Designing a minibinder against a phage DNA ligase

Our target is a DNA ligase, or possibly one domain of it, from an unclassified member of the Caudoviricetes, the tailed bacteriophages. The site is mostly helical, with an arginine-rich stretch beside a run of hydrophobic side chains that ends in lysines.

Here is the target's sequence: MNLFSIAKKKQTEEIVQDDNSRKIYELINRRRRQMLIHSIIYYRLDANIIDDTTFNVWGRELLDLQTKYPEISKMVPMYEAFKNWDATTGYDLPMTNNHDIEVAKMLIKYEEVKNEK

And here is the starting minibinder, 76 residues long: MSEDLKEVIEILIVMLEAFFPGDIDVEKILEKLKKLKEKKDDKIVKKELKEIFKELAKLYNDAEIDDIYKYFKELD

Predicted complex (target, then binder):
Amino acid sequence: MNLFSIAKKKQTEEIVQDDNSRKIYELINRRRRQMLIHSIIYYRLDANIIDDTTFNVWGRELLDLQTKYPEISKMVPMYEAFKNWDATTGYDLPMTNNHDIEVAKMLIKYEEVKNEK
Amino acid sequence: MSEDLKEVIEILIVMLEAFFPGDIDVEKILEKLKKLKEKKDDKIVKKELKEIFKELAKLYNDAEIDDIYKYFKELD
């Protein structure tokens, strides 16, 4: 890990030291992951495991958080993919990572298992 | 342990790793879940899962966690 990576990691730790900032950081991170994974499920795998209202509410919440907390937003993973995202669709999100696609397949499988009980 | 309890544990691990990457509090819970996979007694597993869901509910209000909790509660 180079000196720039170490300094950026330390700055992130300083910003999220207080409990409220850490909660905002983790919420942005979780919402970005949710938008990406559920978009893969919908657009790449032709499935759906959450309702459209839930997806849209989470997307709107993410945009509001990014606007209200721009310094925290810049520090959360996937900033470049989401900085200009407008929450209208997940089609343009970076859905090509094989690990994320495999996670999406596992979640679809488990949704079927839960419903077959 | 029963296959249904194994599936709850596996689903929860996958979901937490997918949506909570790098979360220090969740990493502790993931460690507990991975150790729980090795246990054989359904009563012990059910008891520890109940405690894990309580911890998660204190940390986060999350619809995906709640959905898995509903599945767990339906097991006899």

At the outset, the binder's first helix lies against target Met106, Leu107 and Tyr110. Binder Phe19 and Phe20 meet the arginine-rich stretch, and from the fourth helix Glu64 reaches target Gln34, His38 and Trp58. Each mutant is made from the best design so far, the template, and compared with it. Every structure and every change in binding you will meet is a prediction, and none has been measured.

We begin with Ala18Asn and Asp62Ile, which together are predicted to be deleterious. Binder Asn18 still hydrogen bonds to target Arg33 and adds contact with Val103. But the binder's loop residue 62 gives up a salt bridge to target Arg30, and its Pro21 loses hold of target Asn29 and Arg33. Either swap could be responsible, and neither is kept.

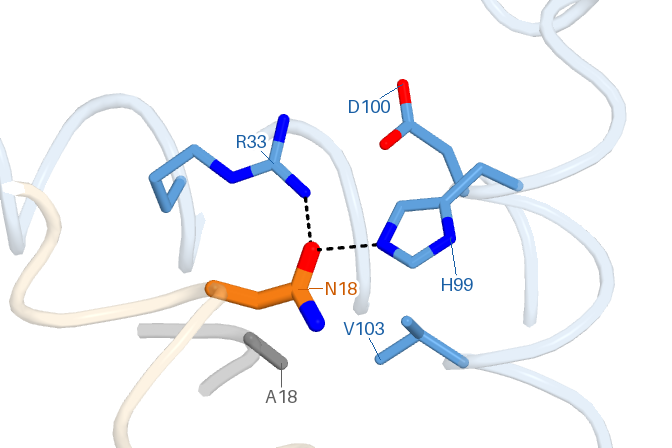
Ala18Asn beside target Arg33 and Val103, with the old side chain in gray, the new in orange and the target's residues in blue. Only one of the repeated predictions is pictured each time, with dashes for its possible hydrogen bonds; the discussion ignores those that don't recur across predictions.

Phe20Tyr with Tyr71Trp is predicted to be neutral, so the template stays. The binder's ring at 20 still rests on target Arg30, and its larger ring at 71 reaches Val113 as well as Lys114. Both positions seem to tolerate another aromatic.

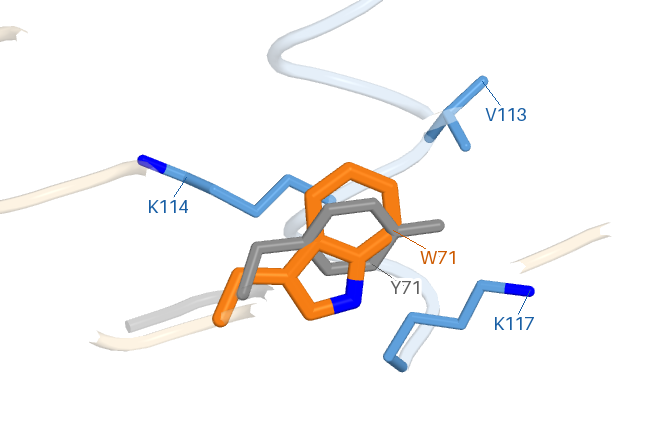
Tyr71Trp with target Val113, Lys114 and Lys117.

The mutant carrying Ala18Gly and Pro21Val scores level with the template and is set aside. These binder positions keep their hydrogen bonds to target Arg33 and Asn29, respectively. Both bonds involve the backbone, which may be why they survive these changes of side chain.

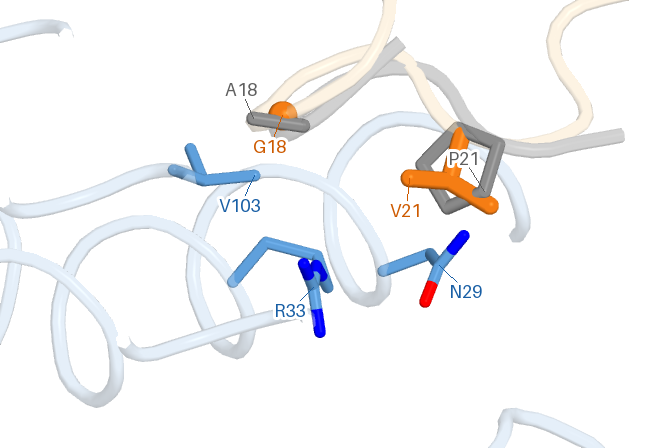
Pro21Val and Ala18Gly near target Asn29, Arg33 and Val103.

With Glu64Ala and Leu75Gln, the modelled interface deteriorates. Binder Glu64 hydrogen bonds to target Gln34 and His38 and lies against Trp58, and alanine does none of this. Binder position 75 has no lasting contact either way, so the missing glutamate is the likelier cause.

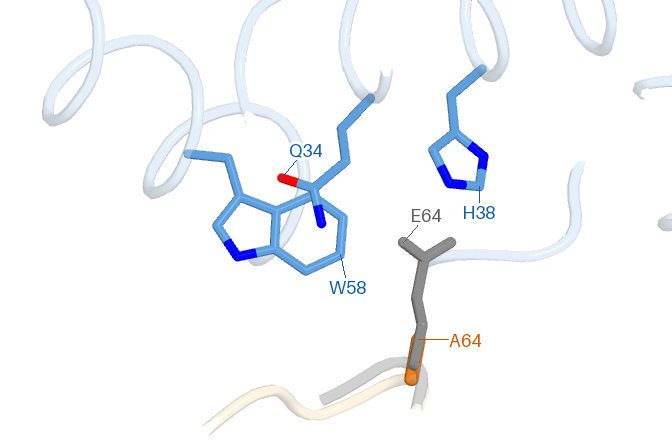
Glu64Ala with target Gln34, His38 and Trp58.

Next come Glu7Val and Asp67Glu, and predicted binding is about the same. On the binder's first helix, valine settles against target Val113, which the glutamate only grazes, while binder residue 67 stays at the fringe of target Lys114. The added contact brings no clear gain, and the template stands.

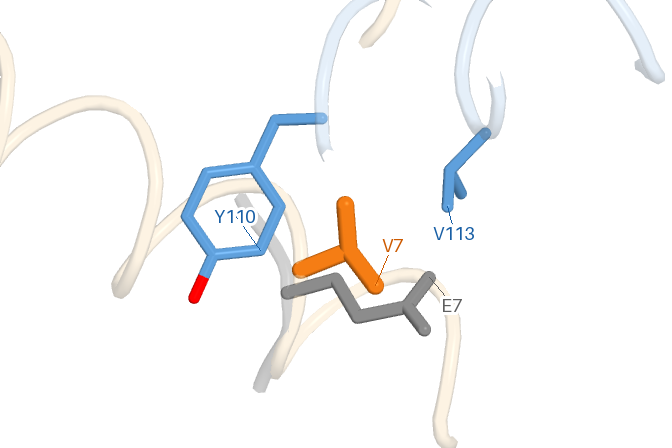
Glu7Val beside target Tyr110 and Val113.

Val14Trp with Ala18Tyr scores below the template. Binder Trp14 trades target Leu107 for Glu102 and Val103, and binder Tyr18 spreads over a wider patch, hydrogen bonding to target Asp100. Elsewhere, the binder's Pro21 loses its bond to target Asn29 and its Tyr71 leaves Lys114. Perhaps the big rings shift the binder, so that local gains cost contacts farther away.

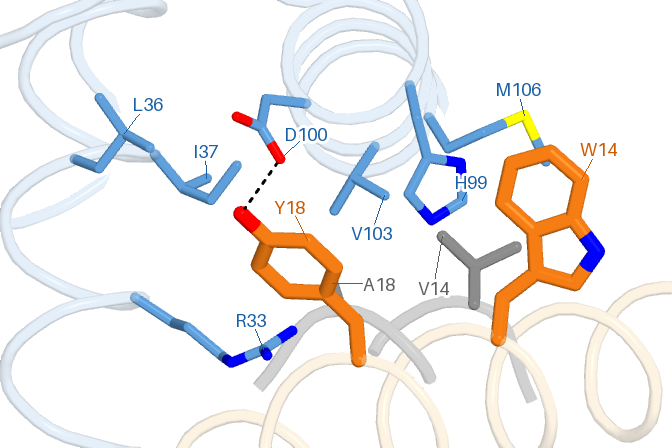
Ala18Tyr and Val14Trp among target Arg33, Ile37, Asp100, Val103 and Met106.

Now take Phe19Gln and Glu64Trp, a mutant predicted to bind far worse. In the template, binder Phe19 nestles among target Arg33, Gln34, Ile37 and Leu107, and binder Glu64 supplies hydrogen bonds nearby. The mutant cannot be placed reliably on the target, so we can only infer that losing the ring, the carboxylate or both removes an anchor.

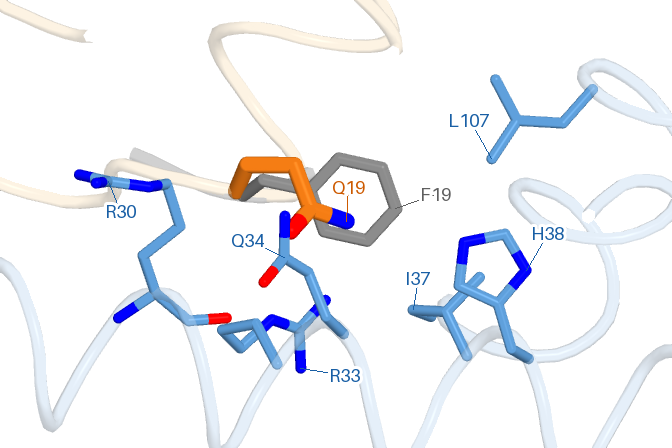
Phe19Gln, laid onto the earlier design's pose, with target Arg33, Gln34, Ile37 and Leu107.

Pairing Asp67Phe with Leu75Ile is predicted to be deleterious. Binder Asp67 just brushes target Lys114, and neither new side chain finds a steady partner. Removing a negative charge near a lysine might matter, but the contacts do not really explain this result.

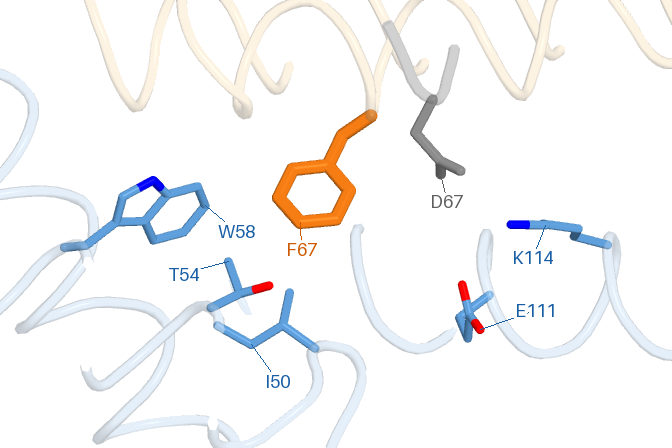
Asp67Phe with target Trp58, Glu111 and Lys114.

With Glu7Leu and Ile11Val, the modelled interface improves. Binder Leu7 lies against target Tyr110 and Val113, where glutamate made only glancing contact with the valine. The smaller binder Val11 stays on Tyr110, and binder Asp67 gains a hydrogen bond to it. Leucine plausibly suits this hydrophobic patch, and trimming residue 11 may let the helix settle, though we cannot separate the two. This mutant becomes the template.

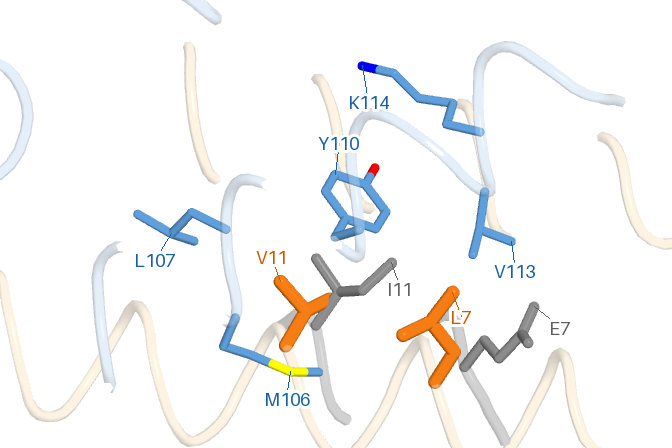
Ile11Val and Glu7Leu beside target Met106, Tyr110 and Val113.

Val11Arg and Tyr71Arg give a mutant that scores below this new template. Binder Arg11 forms a salt bridge with target Glu111, but also sits close to the positive Lys114. Binder Arg71 abandons the ring's contacts with target Tyr110 and Lys114 and ends up near Lys117. Repulsion from these lysines is a reasonable suspect.

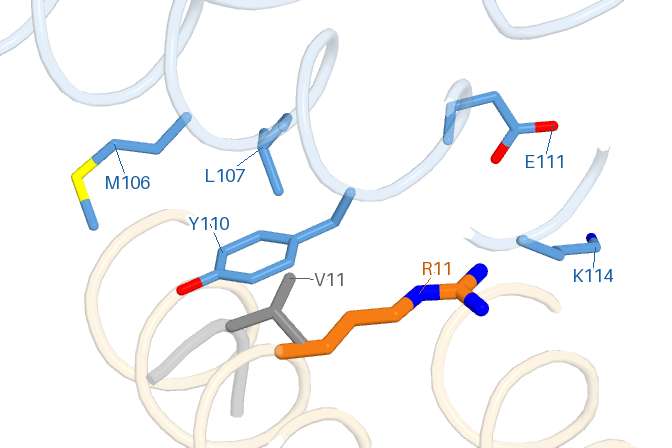
Val11Arg with target Tyr110, Glu111 and Lys114.

Ile68Leu together with Tyr71Phe is predicted to be beneficial. On the binder's fourth helix, Leu68 stays against target Tyr110, while Phe71 keeps Tyr110 and Lys114 and adds Lys117. Binder Met15 also meets target Leu107, although binder Glu64 loses its bond to Gln34. A lysine's long hydrocarbon stem can cradle a ring, which may help here, but the reshaped residue 68 could matter too. Both swaps go into the template.

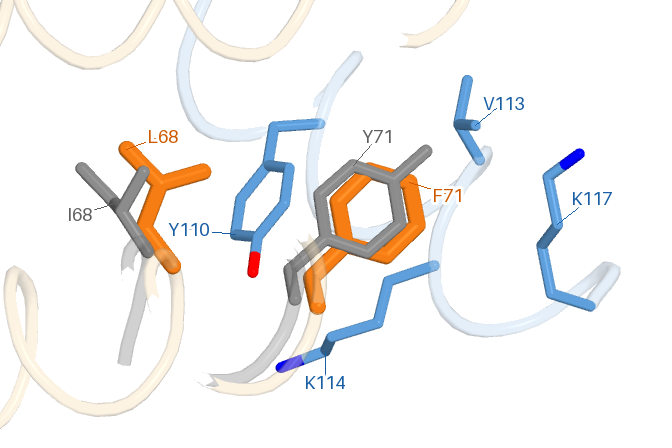
Tyr71Phe and Ile68Leu with target Tyr110, Lys114 and Lys117.

The mutant with Glu10Arg and Glu64Pro is predicted to bind worse. Binder residue 10 touches target Met106 either way. Binder Pro64 stays on target Trp58 but loses the hydrogen bond to His38, and binder Asp67 loses one to Tyr110. Proline has no polar side chain and can disturb a helix, so it is the more likely culprit.

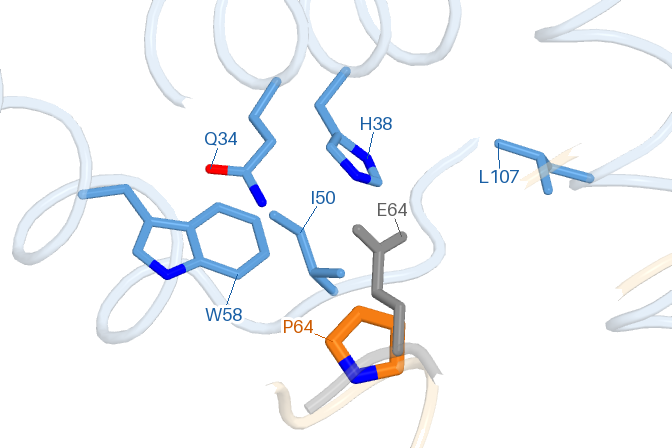
Glu64Pro near target Gln34, His38 and Trp58.

Lys6Arg and Lys50Glu are predicted to be neutral as a pair, and are not kept. These positions, on the binder's first and third helices, have no lasting contact with the target before or after, which is probably why even a charge reversal passes unnoticed.

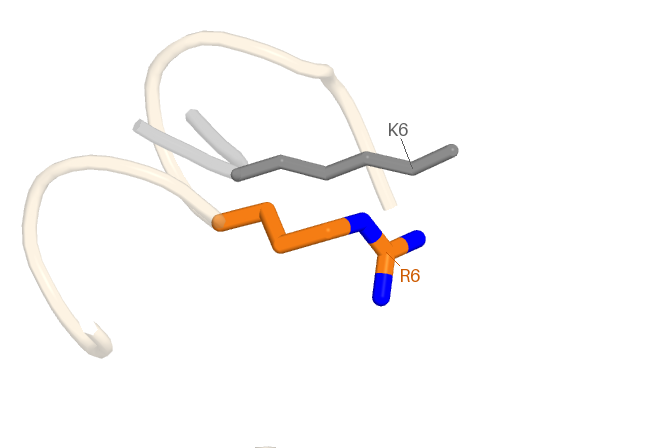
Lys6Arg, with no target residue close enough to draw.

After Glu64Asp and Phe71Tyr, the modelled interface deteriorates. Binder Asp64 keeps the charge but is one carbon shorter, and it only skims target His38 and Trp58, without the hydrogen bond. Binder Tyr71 loses contact with target Lys117. Reach seems to matter at 64, though either swap may contribute.

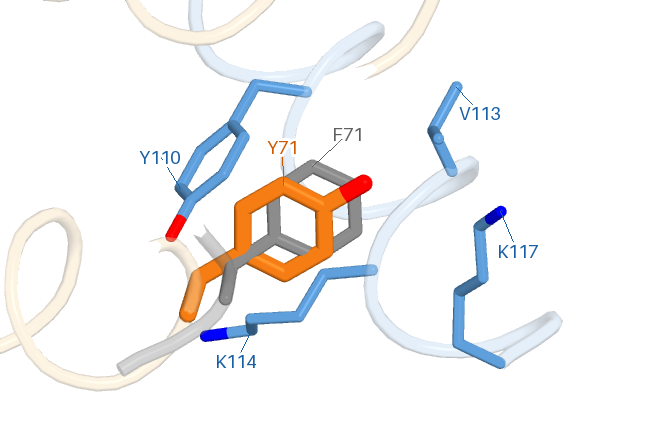
Phe71Tyr beside target Tyr110, Lys114 and Lys117.

Val11Ile with Phe20Glu scores far below the template. Binder residue 11 keeps target Met106 and Tyr110. Binder Glu20 replaces the ring's packing against target Arg30 with a salt bridge, and the neighbouring Phe19 loses target Leu107. A charge pair may be a poor substitute for a ring here, but the extra bulk at 11 could share the blame.

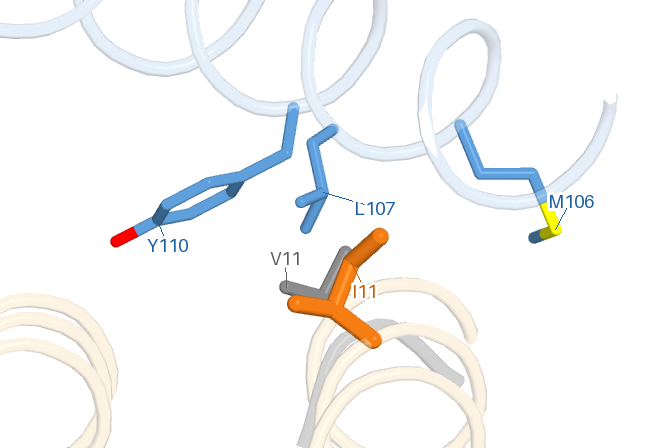
Val11Ile with target Met106, Leu107 and Tyr110.

Combining Phe19Ile and Phe20Ala is predicted to be strongly deleterious. Binder Ile19 touches only target Asn29 and Arg30, having lost Arg33, Gln34, Ile37 and Leu107, and binder Ala20 no longer holds Arg30. The smaller side chains apparently cannot cover the surface that the rings do.

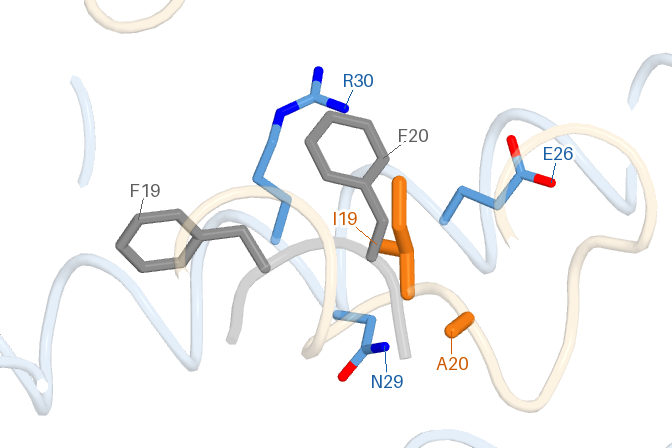
Phe19Ile and Phe20Ala, with the old binder laid onto the new pose, near target Glu26, Asn29 and Arg30.

The best design, then, carries Glu7Leu, Ile11Val, Ile68Leu and Tyr71Phe. It is predicted to bind far better than the start, and its interface is modelled with confidence.

Here is its sequence: MSEDLKLVIEVLIVMLEAFFPGDIDVEKILEKLKKLKEKKDDKIVKKELKEIFKELAKLYNDAEIDDLYKFFKELD

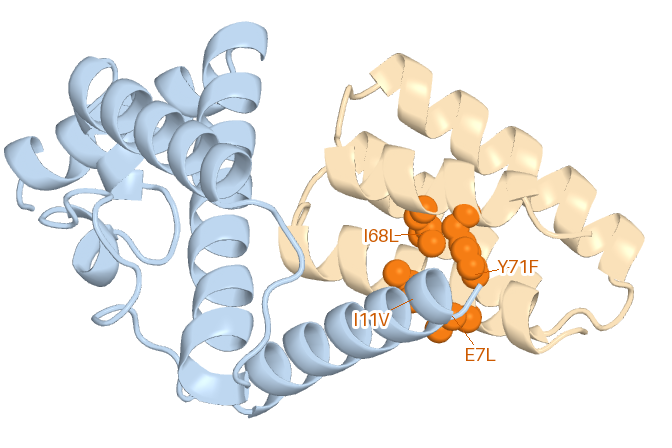
The whole final complex, with the target in pale blue, the binder in pale orange and the side chains that differ from the start as orange spheres.

So what does this target want? Since the swaps come in pairs, the lesson for any one position is an inference. The predictions favor phenylalanine at binder position 19, bridging the target's arginine-rich helix and Leu107, and an aromatic ring at 20 against target Arg30. They favor glutamate at binder position 64, long enough to reach target His38 and lie on Trp58. Around target Tyr110, they favor hydrophobic side chains from the binder: leucine at 7 and 68, a compact valine at 11 and phenylalanine at 71, with Asp67 pairing with target Lys114.

On the same evidence, the binder should stay small at 18 and modest in size at 14, and avoid positive charge at 11 and 71, beside the target's lysines. Above all, the predictions favor keeping the rings at 19 and 20, since every mutant that gives one up is expected to bind far worse.